# Antibody edits against a Lacticaseibacillus MIP18 family-like protein

The target is a MIP18 family-like domain-containing protein from Lacticaseibacillus.

Target sequence: MQLADYHATTENIDATTDAALTDALVQAVDPELMVDMLNLGLVYHVRRTDNGDYEVQMLLTQIGCPLTDYLDKMVQHAIALVAPDAQVRVQFRLTPAWTMDRMSRVARMTLGV

Starting antibody Fv, numbered sequentially along each chain: VH: QVQLVQSGAEVKKPGASVKVSCKASGYTFTRLAINWVRQATGQGLEWMGWILPGNGLTGYAQKFQGRVTMTRNTSISTAYMELSSLRSEDTAVYYCARAGEKKTGGGEHYWGQGTTVTVSS VL: QSVLTQPPSVSAAPGQKVTISCSGSSSNIGLDYVSWYQQLPGTAPKLLIYDNNKRPSGIPDRFSGSKSGTSATLGITGLQTGDEADYYCGTPDEDEDTGTVFGGGTKLTVL

Predicted complex (target, then binder):
Amino acid sequence: MQLADYHATTENIDATTDAALTDALVQAVDPELMVDMLNLGLVYHVRRTDNGDYEVQMLLTQIGCPLTDYLDKMVQHAIALVAPDAQVRVQFRLTPAWTMDRMSRVARMTLGV
Amino acid sequence: QVQLVQSGAEVKKPGASVKVSCKASGYTFTRLAINWVRQATGQGLEWMGWILPGNGLTGYAQKFQGRVTMTRNTSISTAYMELSSLRSEDTAVYYCARAGEKKTGGGEHYWGQGTTVTVSS
Amino acid sequence: QSVLTQPPSVSAAPGQKVTISCSGSSSNIGLDYVSWYQQLPGTAPKLLIYDNNKRPSGIPDRFSGSKSGTSATLGITGLQTGDEADYYCGTPDEDEDTGTVFGGGTKLTVL
């Protein structure tokens, strides 16, 4: 599986690293929903910078989501498993609007959507 | 004993907004979506949208996009549906509903009692 | 207009059987599980069938469901006057970018 299978785009990430990031991020489970953020469709874009650091853009559905600090830490931890020396910056954005087609079928069935 | 209890009937004028509440009990409120479905008099069921109370994600039917807002207060296990710019065709019974807990396909296993909203001048 | 098509009405005598059809598409019934709801007059809908053919606890076995291709069928045998109600099919629809779509409903009259 790659990040594109979960509707995320990538920049400057080779296929081996993409697969490793995908495996790490799928283990980052939302503790309220018990579904990982990739299957929820929350990861929008992942960029590896020229100096080997990472920038991750996450979608929000509303301002003031109470889980942003938690999700930030989970993304940091996941990327550290793949690139332990990299700095990671997580940006939460409201645009483009999150839509249900970003959520996997497994997540929809699990959440009763 | 999953139970969904909705707020009482509302009478509104065109152009106003209405906010219906749905208090959940008997399960972990944050784990499963609350769906909102309405039914005009003599008409069928119409899905409006859902909210995931654990993180606040929503999905709205395209017909209601821009007029509906679904929110929740997890400390009191209550979901809300607000519909703005009301018009006479919004007169309906509004239901909240929840799916089953297992990895089953779609199906609303639990329904609130309904909230009648009447929009008249 | 409903994405899922049901006949507007069906009728039969007590003790007889009826079927209620639900026609959909490859983006809904063709991909996803179908549910059926009974709505008695003046009440909220009640789930009769989920996962195409399963009954929740408390639903008698004279209610049955099936799915073939892009269509689903609710069967009711041993009709009782208390079965007089509206019946709806429901399923997710991948093309609607939404949750559940419902059929237009079928009024069952028991004569």
């Amino acid at each position: 599986m790659q990040l594109a299978d979960y509707h995320a785009t990538t920049e400057n990430i080779d296929a081996t690293t993409d697969a490793a990031l995908t495996d790490a991020l799928v283990q980052a489970v939302d503790p309220e929903l018990m579904v990982d953020m990739l299957n929820l469709g929350l990861v929008y874009h992942v960029r590896r910078t020229d100096n080997g650091d990472y920038e991750v853009q996450m979608l929000l559905t509303q301002i003031g989501c109470p889980l942003t600090d938690y999700l930030d830490k989970m993304v940091q931890h996941a990327i550290a498993l793949v690139a332990p020396d990299a700095q990671v910056r997580v940006q939460f954005r409201l645009t483009p609007a999150w839509t249900m087609d970003r959520m996997s079928r497994v997540a929809r069935m699990t959440l009763g959507v | 004993q999953v139970q969904l209890v909705q707020s009482g009937a509302e009478v509104k004028k065109p152009g106003a907004s209405v906010k219906v509440s749905c208090k959940a009990s008997g399960y972990t409120f944050t784990r499963l979506a609350i769906n909102w479905v309405r039914q005009a008099t003599g008409q069928g069921l119409e899905w409006m949208g859902w909210i995931l109370p654990g993180n606040g994600l929503t999905g709205y039917a395209q017909k209601f996009q821009g007029r509906v807002t679904m929110t929740r207060n997890t400390s009191i296990s209550t979901a809300y549906m607000e519909l703005s710019s009301l018009r006479s065709e919004d007169t309906a019974v509004y239901y909240c509903a929840r799916a089953g807990e297992k990895k089953t396909g779609g199906g609303e296993h639990y329904w609130g009692q309904g909230t009648t909203v009447t929009v008249s001048s | 207009q409903s994405v899922l098509t049901q006949p507007p009405s069906v009728s039969a005598a007590p003790g007889q059987k009826v079927t209620i059809s639900c026609s959909g598409s490859s983006s809904n019934i063709g991909l996803d599980y179908v549910s059926w709801y009974q709505q008695l007059p003046g009440t909220a809908p009640k789930l009769l069938i989920y996962d195409n053919n399963k009954r929740p606890s408390g639903i008698p076995d004279r209610f049955s469901g099936s799915k073939s291709g892009t269509s689903a069928t609710l069967g009711i045998t041993g009709l009782q006057t208390g079965d007089e109600a509206d019946y709806y099919c429901g399923t997710p629809d991948e093309d609607e970018d939404t949750g559940t779509v419902f059929g237009g409903g079928t009024k069952l009259t028991v004569l």

All structures and binding effects here are computed predictions, not experimental measurements.

## Step 1

Q: Do heavy A33F and light L31D weaken the interaction between the starting design and the target?

A: Yes, they are predicted to weaken it. Heavy Ala33 shares a backbone hydrogen bond with target Leu111, and the backbone of light Leu31 bonds to target Arg105. The variant cannot be placed reliably. Phenylalanine may crowd the close backbone contact, but neither edit is tested alone. The start remains the template, the best design so far.

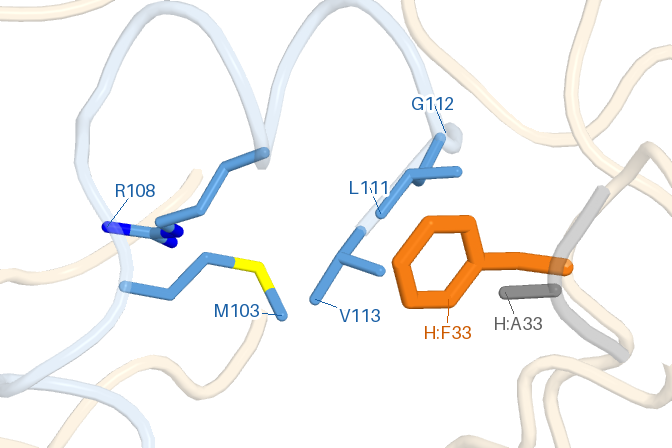
Heavy A33F is overlaid on the template's pose, with the old side chain gray, the new one orange, and target residues including Leu111 and Gly112 blue. Dashes in these pictures mark polar contacts in a single prediction; the description keeps to bonds found in a majority of the models.

## Step 2

Q: Should heavy L32V be considered a gain-of-binding edit?

A: No, it loses predicted binding and is dropped. Heavy Leu32 rests against target Leu111. The shorter valine may reach it poorly, though the variant's pose is too uncertain to tell.

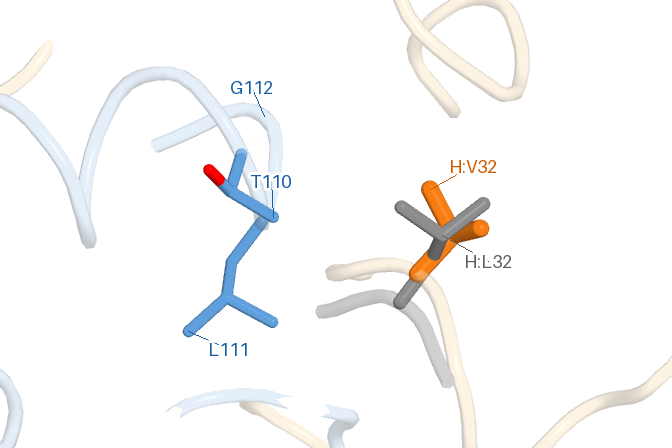
Heavy L32V is shown with target Thr110, Leu111 and Gly112.

## Step 3

Q: Would heavy G56D with light T98D bind better or worse than the template?

A: Worse, by prediction, so neither is kept. Heavy Gly56 grazes target Gln62, while the backbone of light Thr98 hydrogen-bonds to target Arg108. No dependable pose emerges to show what either aspartate does.

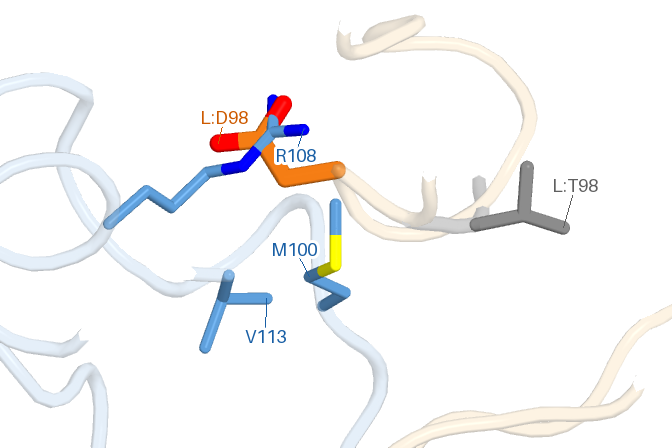
Light T98D is overlaid on the template's pose near target Met100, Arg108 and Val113.

## Step 4

Q: What consequence does heavy G54R have for binding?

A: Predicted binding becomes much stronger. Glycine only brushes target Glu32, Leu33 and Leu67. Arginine packs against all three and forms salt bridges with target Asp30 and Glu32. Its long stem and positive tip probably suit this patch, where hydrophobic and acidic residues meet. Nearby, heavy Asn55 trades packing on target Leu33 for a backbone hydrogen bond to target Thr61. This variant becomes the template.

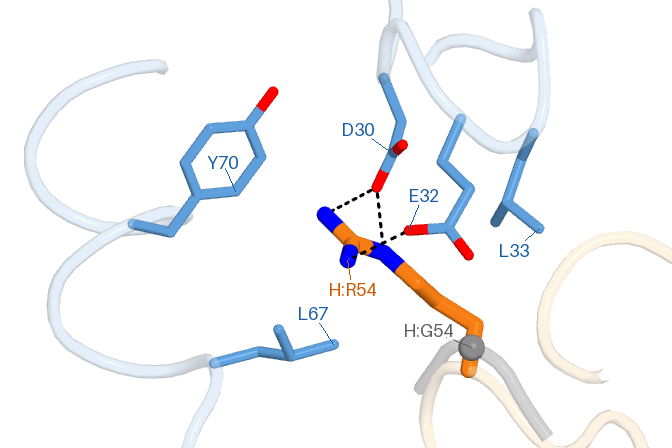
Heavy G54R is shown with target Asp30, Glu32, Leu33 and Leu67.

## Step 5

Q: Would light T98D alone strengthen the antibody's grip?

A: No, the modelled grip weakens greatly, and threonine stays. In this template light Thr98 makes only slight contact with target Met100, and the variant has no trustworthy pose. The contacts do not explain so large a loss, though partly burying a charge could be costly.

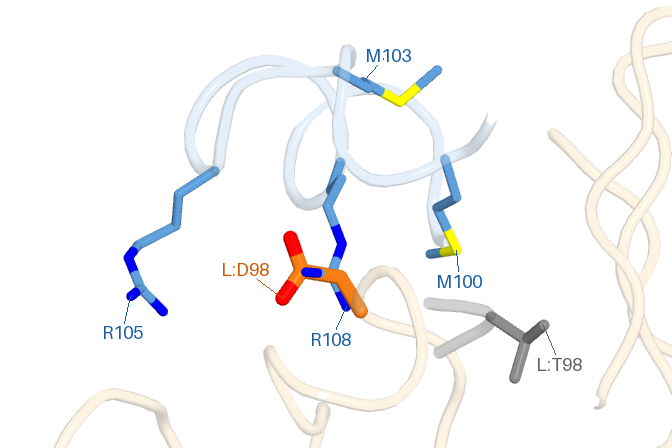
Light T98D is overlaid on the template's pose near target Met100, Met103, Arg105 and Arg108.

## Step 6

Q: Does heavy N55L weaken the interaction?

A: No, the predicted interaction tightens. Leucine keeps the backbone hydrogen bond to target Thr61 and adds packing against target Leu33 and Leu67, which plausibly prefer a hydrocarbon neighbour to an amide. The backbone of heavy Gly56 also bonds to target Thr61. Although heavy Arg31 loses a hydrogen bond to target Glu32 and light Tyr33 stops packing on target Met109, the edit joins the template.

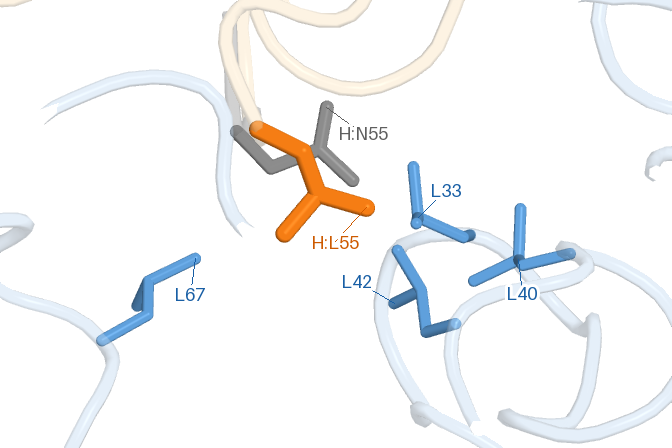
Heavy N55L is shown with target Leu33, Leu40, Leu42 and Leu67.

## Step 7

Q: Should heavy N35D with light G99A count as a gain of binding?

A: No, the pair loses computed binding and is discarded. Light Gly99 skims target Met100, whereas alanine packs on target Val113. Heavy Asn35 hydrogen-bonds to the backbone of target Gly112, whereas aspartate holds no steady contact, perhaps because it lacks the amide's hydrogen-bond donor. The salt bridge from light Glu94 to target Arg108 also disappears.

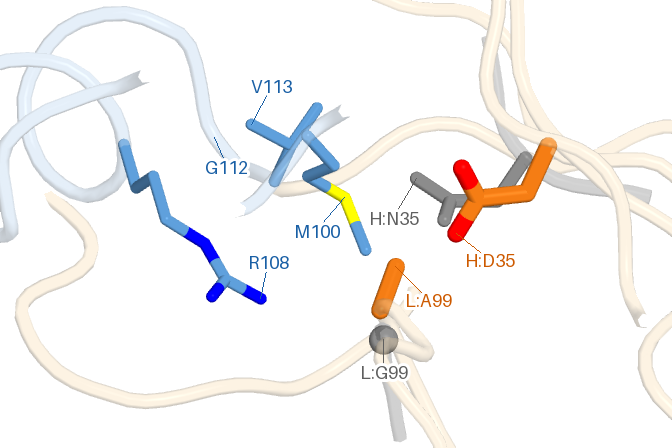
Light G99A and heavy N35D are shown with target Met100, Arg108, Gly112 and Val113.

## Step 8

Q: Would light G99V bind better or worse than the template?

A: Neither; predicted binding is about the same, and glycine stays. Like alanine, valine reaches target Val113 while light Glu94 loses its bridge to target Arg108. Because that exchange is neutral here, heavy N35D is the likelier cause of the loss in step 7.

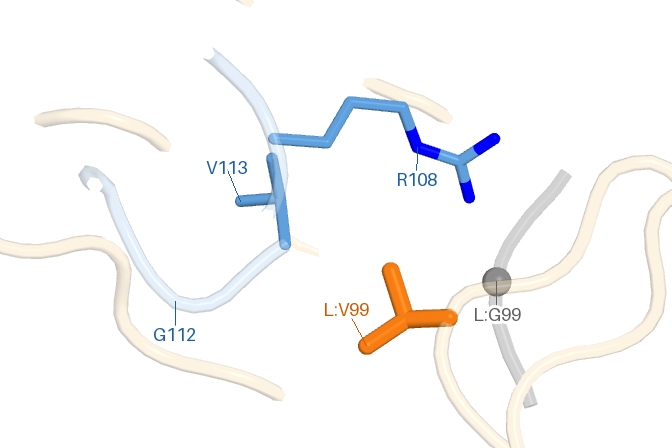
Light G99V is shown with target Arg108, Gly112 and Val113.

## Step 9

Q: What do heavy R31S and R54E together do to binding?

A: Binding is predicted to become weaker, so both arginines stay. Heavy Ser31 packs on target Glu32 as arginine does. Heavy Glu54 retains much of the packing but puts a negative charge beside target Asp30 and Glu32, probably turning attraction into repulsion. Contacts with target Leu111 and Gly112 are also lost, although heavy Lys102 gains others around target Leu33.

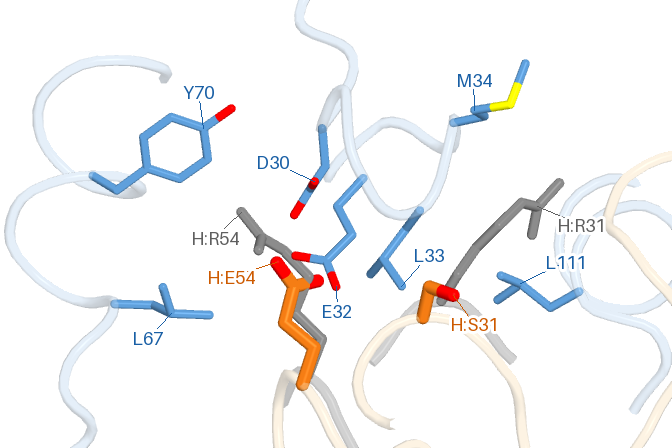
Heavy R54E and R31S are shown with target Asp30, Glu32, Leu33 and Met34.

## Step 10

Q: Would heavy L32M and L52I strengthen the grip?

A: Yes, modelled binding strengthens, and both enter the template. Heavy Met32 preserves leucine's packing on target Leu111. Heavy Ile52 also keeps its contact there, while exchanging target Leu33 for target Met103. Flexible methionine and differently branched isoleucine may fit this hydrophobic surface more closely, but their contributions cannot be separated.

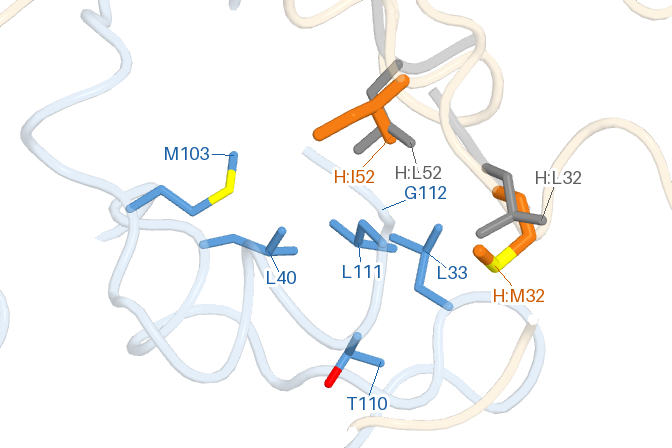
Heavy L52I and L32M are shown with target Leu33, Met103 and Leu111.

## Step 11

Q: Does light Y33W weaken the interaction?

A: No, the predicted interaction is essentially unaffected. In this template light Tyr33 again lies against target Met109, which tryptophan hardly touches. That contact seems to matter little, and tyrosine is retained.

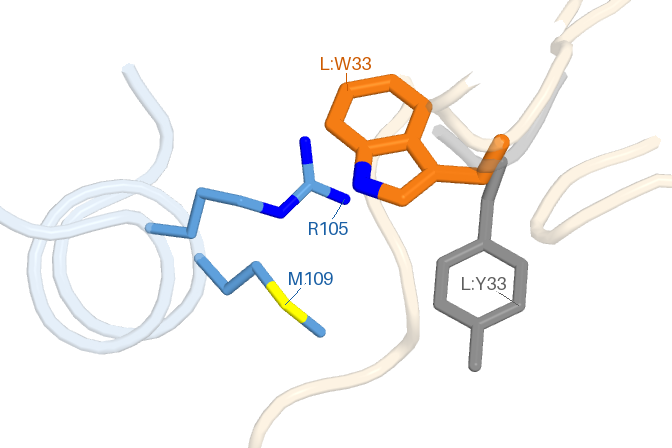
Light Y33W is shown with target Arg105 and Met109.

## Step 12

Q: Should heavy A33G be considered a gain-of-binding edit?

A: Yes, it gains predicted binding and is carried forward. The backbone hydrogen bond with target Leu111 persists. Heavy Ile52 gains packing on target Val113, while heavy Leu55 loses it on target Leu33. Removing the methyl group may let the surfaces settle closer, consistent with the crowding proposed for phenylalanine in step 1.

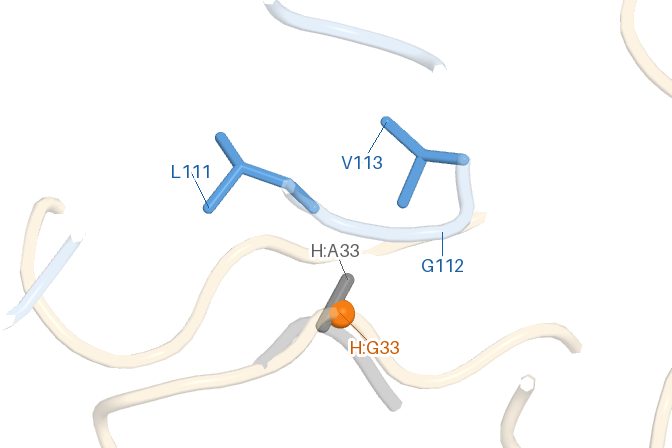
Heavy A33G is shown with target Leu111, Gly112 and Val113.

## Step 13

Q: Would heavy R54N with light T98Y bind better or worse than the template?

A: Far worse, by prediction, and neither is kept. Light Tyr98 preserves the backbone bond to target Arg108 and adds packing there. Heavy Asn54 keeps only the contact with target Leu33, giving up the salt bridges to target Asp30 and Glu32. That loss is a plausible cause, though tyrosine may contribute.

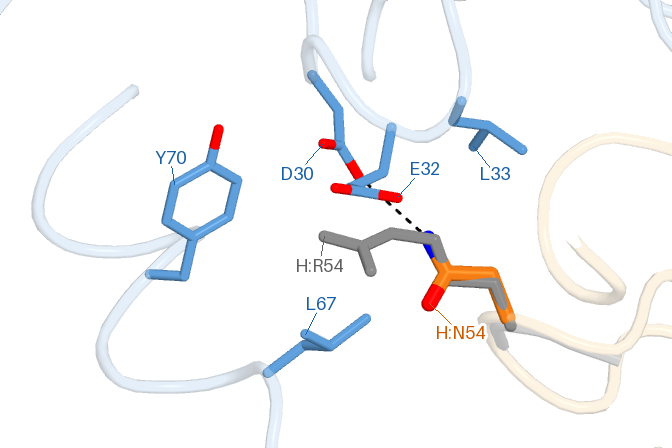
Heavy R54N is shown with target Asp30, Glu32, Leu33 and Leu67.

## Step 14

Q: What consequence does heavy G56S have for binding?

A: Essentially none is predicted. Glycine and serine both merely graze target Thr61, so the added hydroxyl appears to find no useful partner. The template stands.

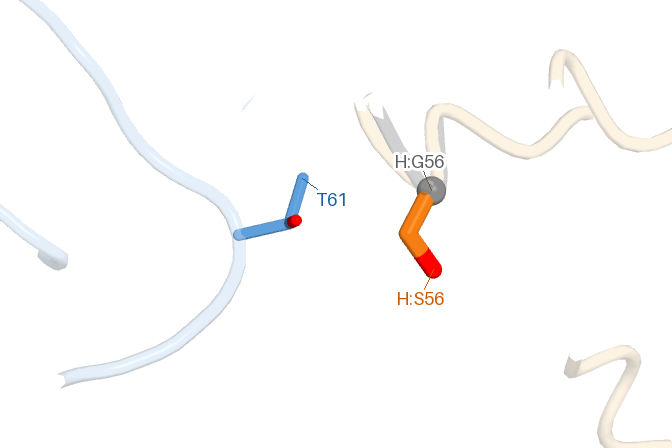
Heavy G56S is shown with target Thr61.

## Step 15

Q: Would heavy G33A and R54G strengthen the grip?

A: No, the predicted grip weakens sharply, and the template is retained. Heavy Ala33 keeps the backbone bond with target Leu111, but heavy Gly54 forms no salt bridges and scarcely reaches target Leu33 and Leu67. Heavy Ile52 also loses target Met103. The pair undoes steps 4 and 12, whose outcomes suggest that losing arginine costs more.

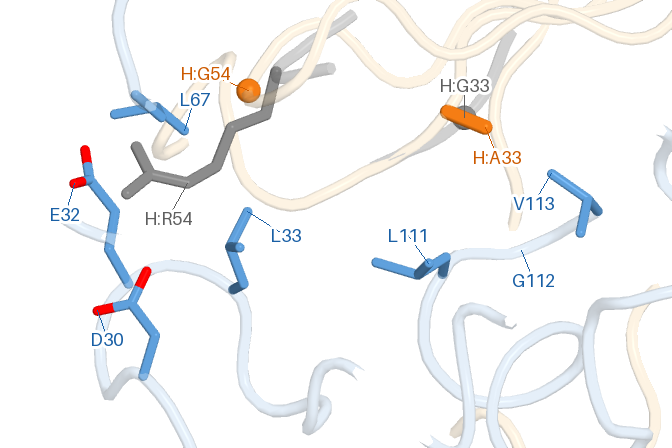
Heavy R54G and G33A are shown with target Asp30, Glu32, Leu33, Leu67 and Leu111.

## The best design and what the target favors

The template from step 12 is the best overall, with predicted binding far better than the start and a confidently modelled interface. It carries heavy L32M, A33G, L52I, G54R and N55L, and its light chain is unchanged.

Final sequence: VH: QVQLVQSGAEVKKPGASVKVSCKASGYTFTRMGINWVRQATGQGLEWMGWIIPRLGLTGYAQKFQGRVTMTRNTSISTAYMELSSLRSEDTAVYYCARAGEKKTGGGEHYWGQGTTVTVSS VL: QSVLTQPPSVSAAPGQKVTISCSGSSSNIGLDYVSWYQQLPGTAPKLLIYDNNKRPSGIPDRFSGSKSGTSATLGITGLQTGDEADYYCGTPDEDEDTGTVFGGGTKLTVL

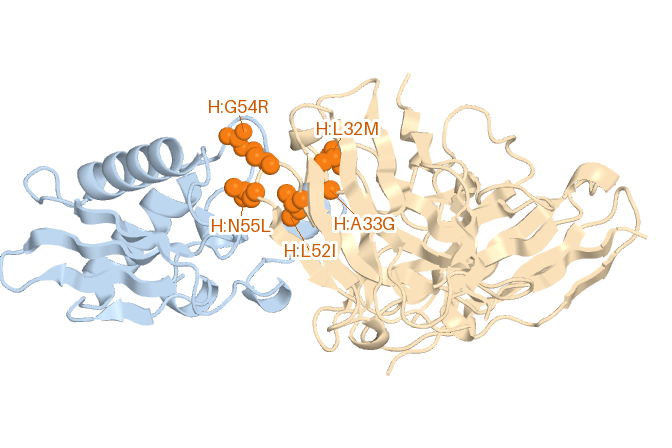
The final complex shows the target in pale blue, the binder in pale orange and side chains that differ from the start as orange spheres.

Above all, the predictions favor arginine at heavy position 54, pairing with target Asp30 and Glu32 while packing on target Leu33 and Leu67. They also favor hydrophobic side chains: heavy Leu55 against target Leu67, and heavy Met32 and Ile52, tested together, around target Leu111. Heavy Trp50 and Leu57, never edited, cover target Trp98.

Glycine is preferred at heavy position 33, where the backbones meet, and asparagine probably at heavy position 35, beside target Gly112. In the final model, light Asp32 and Glu94 pair with target Arg105, and the backbone of light Thr98 bonds to target Arg108.

The predictions disfavor valine at heavy position 32 and aspartate at light position 98. Paired edits also argue against bulk at heavy position 33 and against acidic or short side chains at heavy position 54. Enlarging light Tyr33, light Gly99 or heavy Gly56 brings no predicted benefit in the variants tried.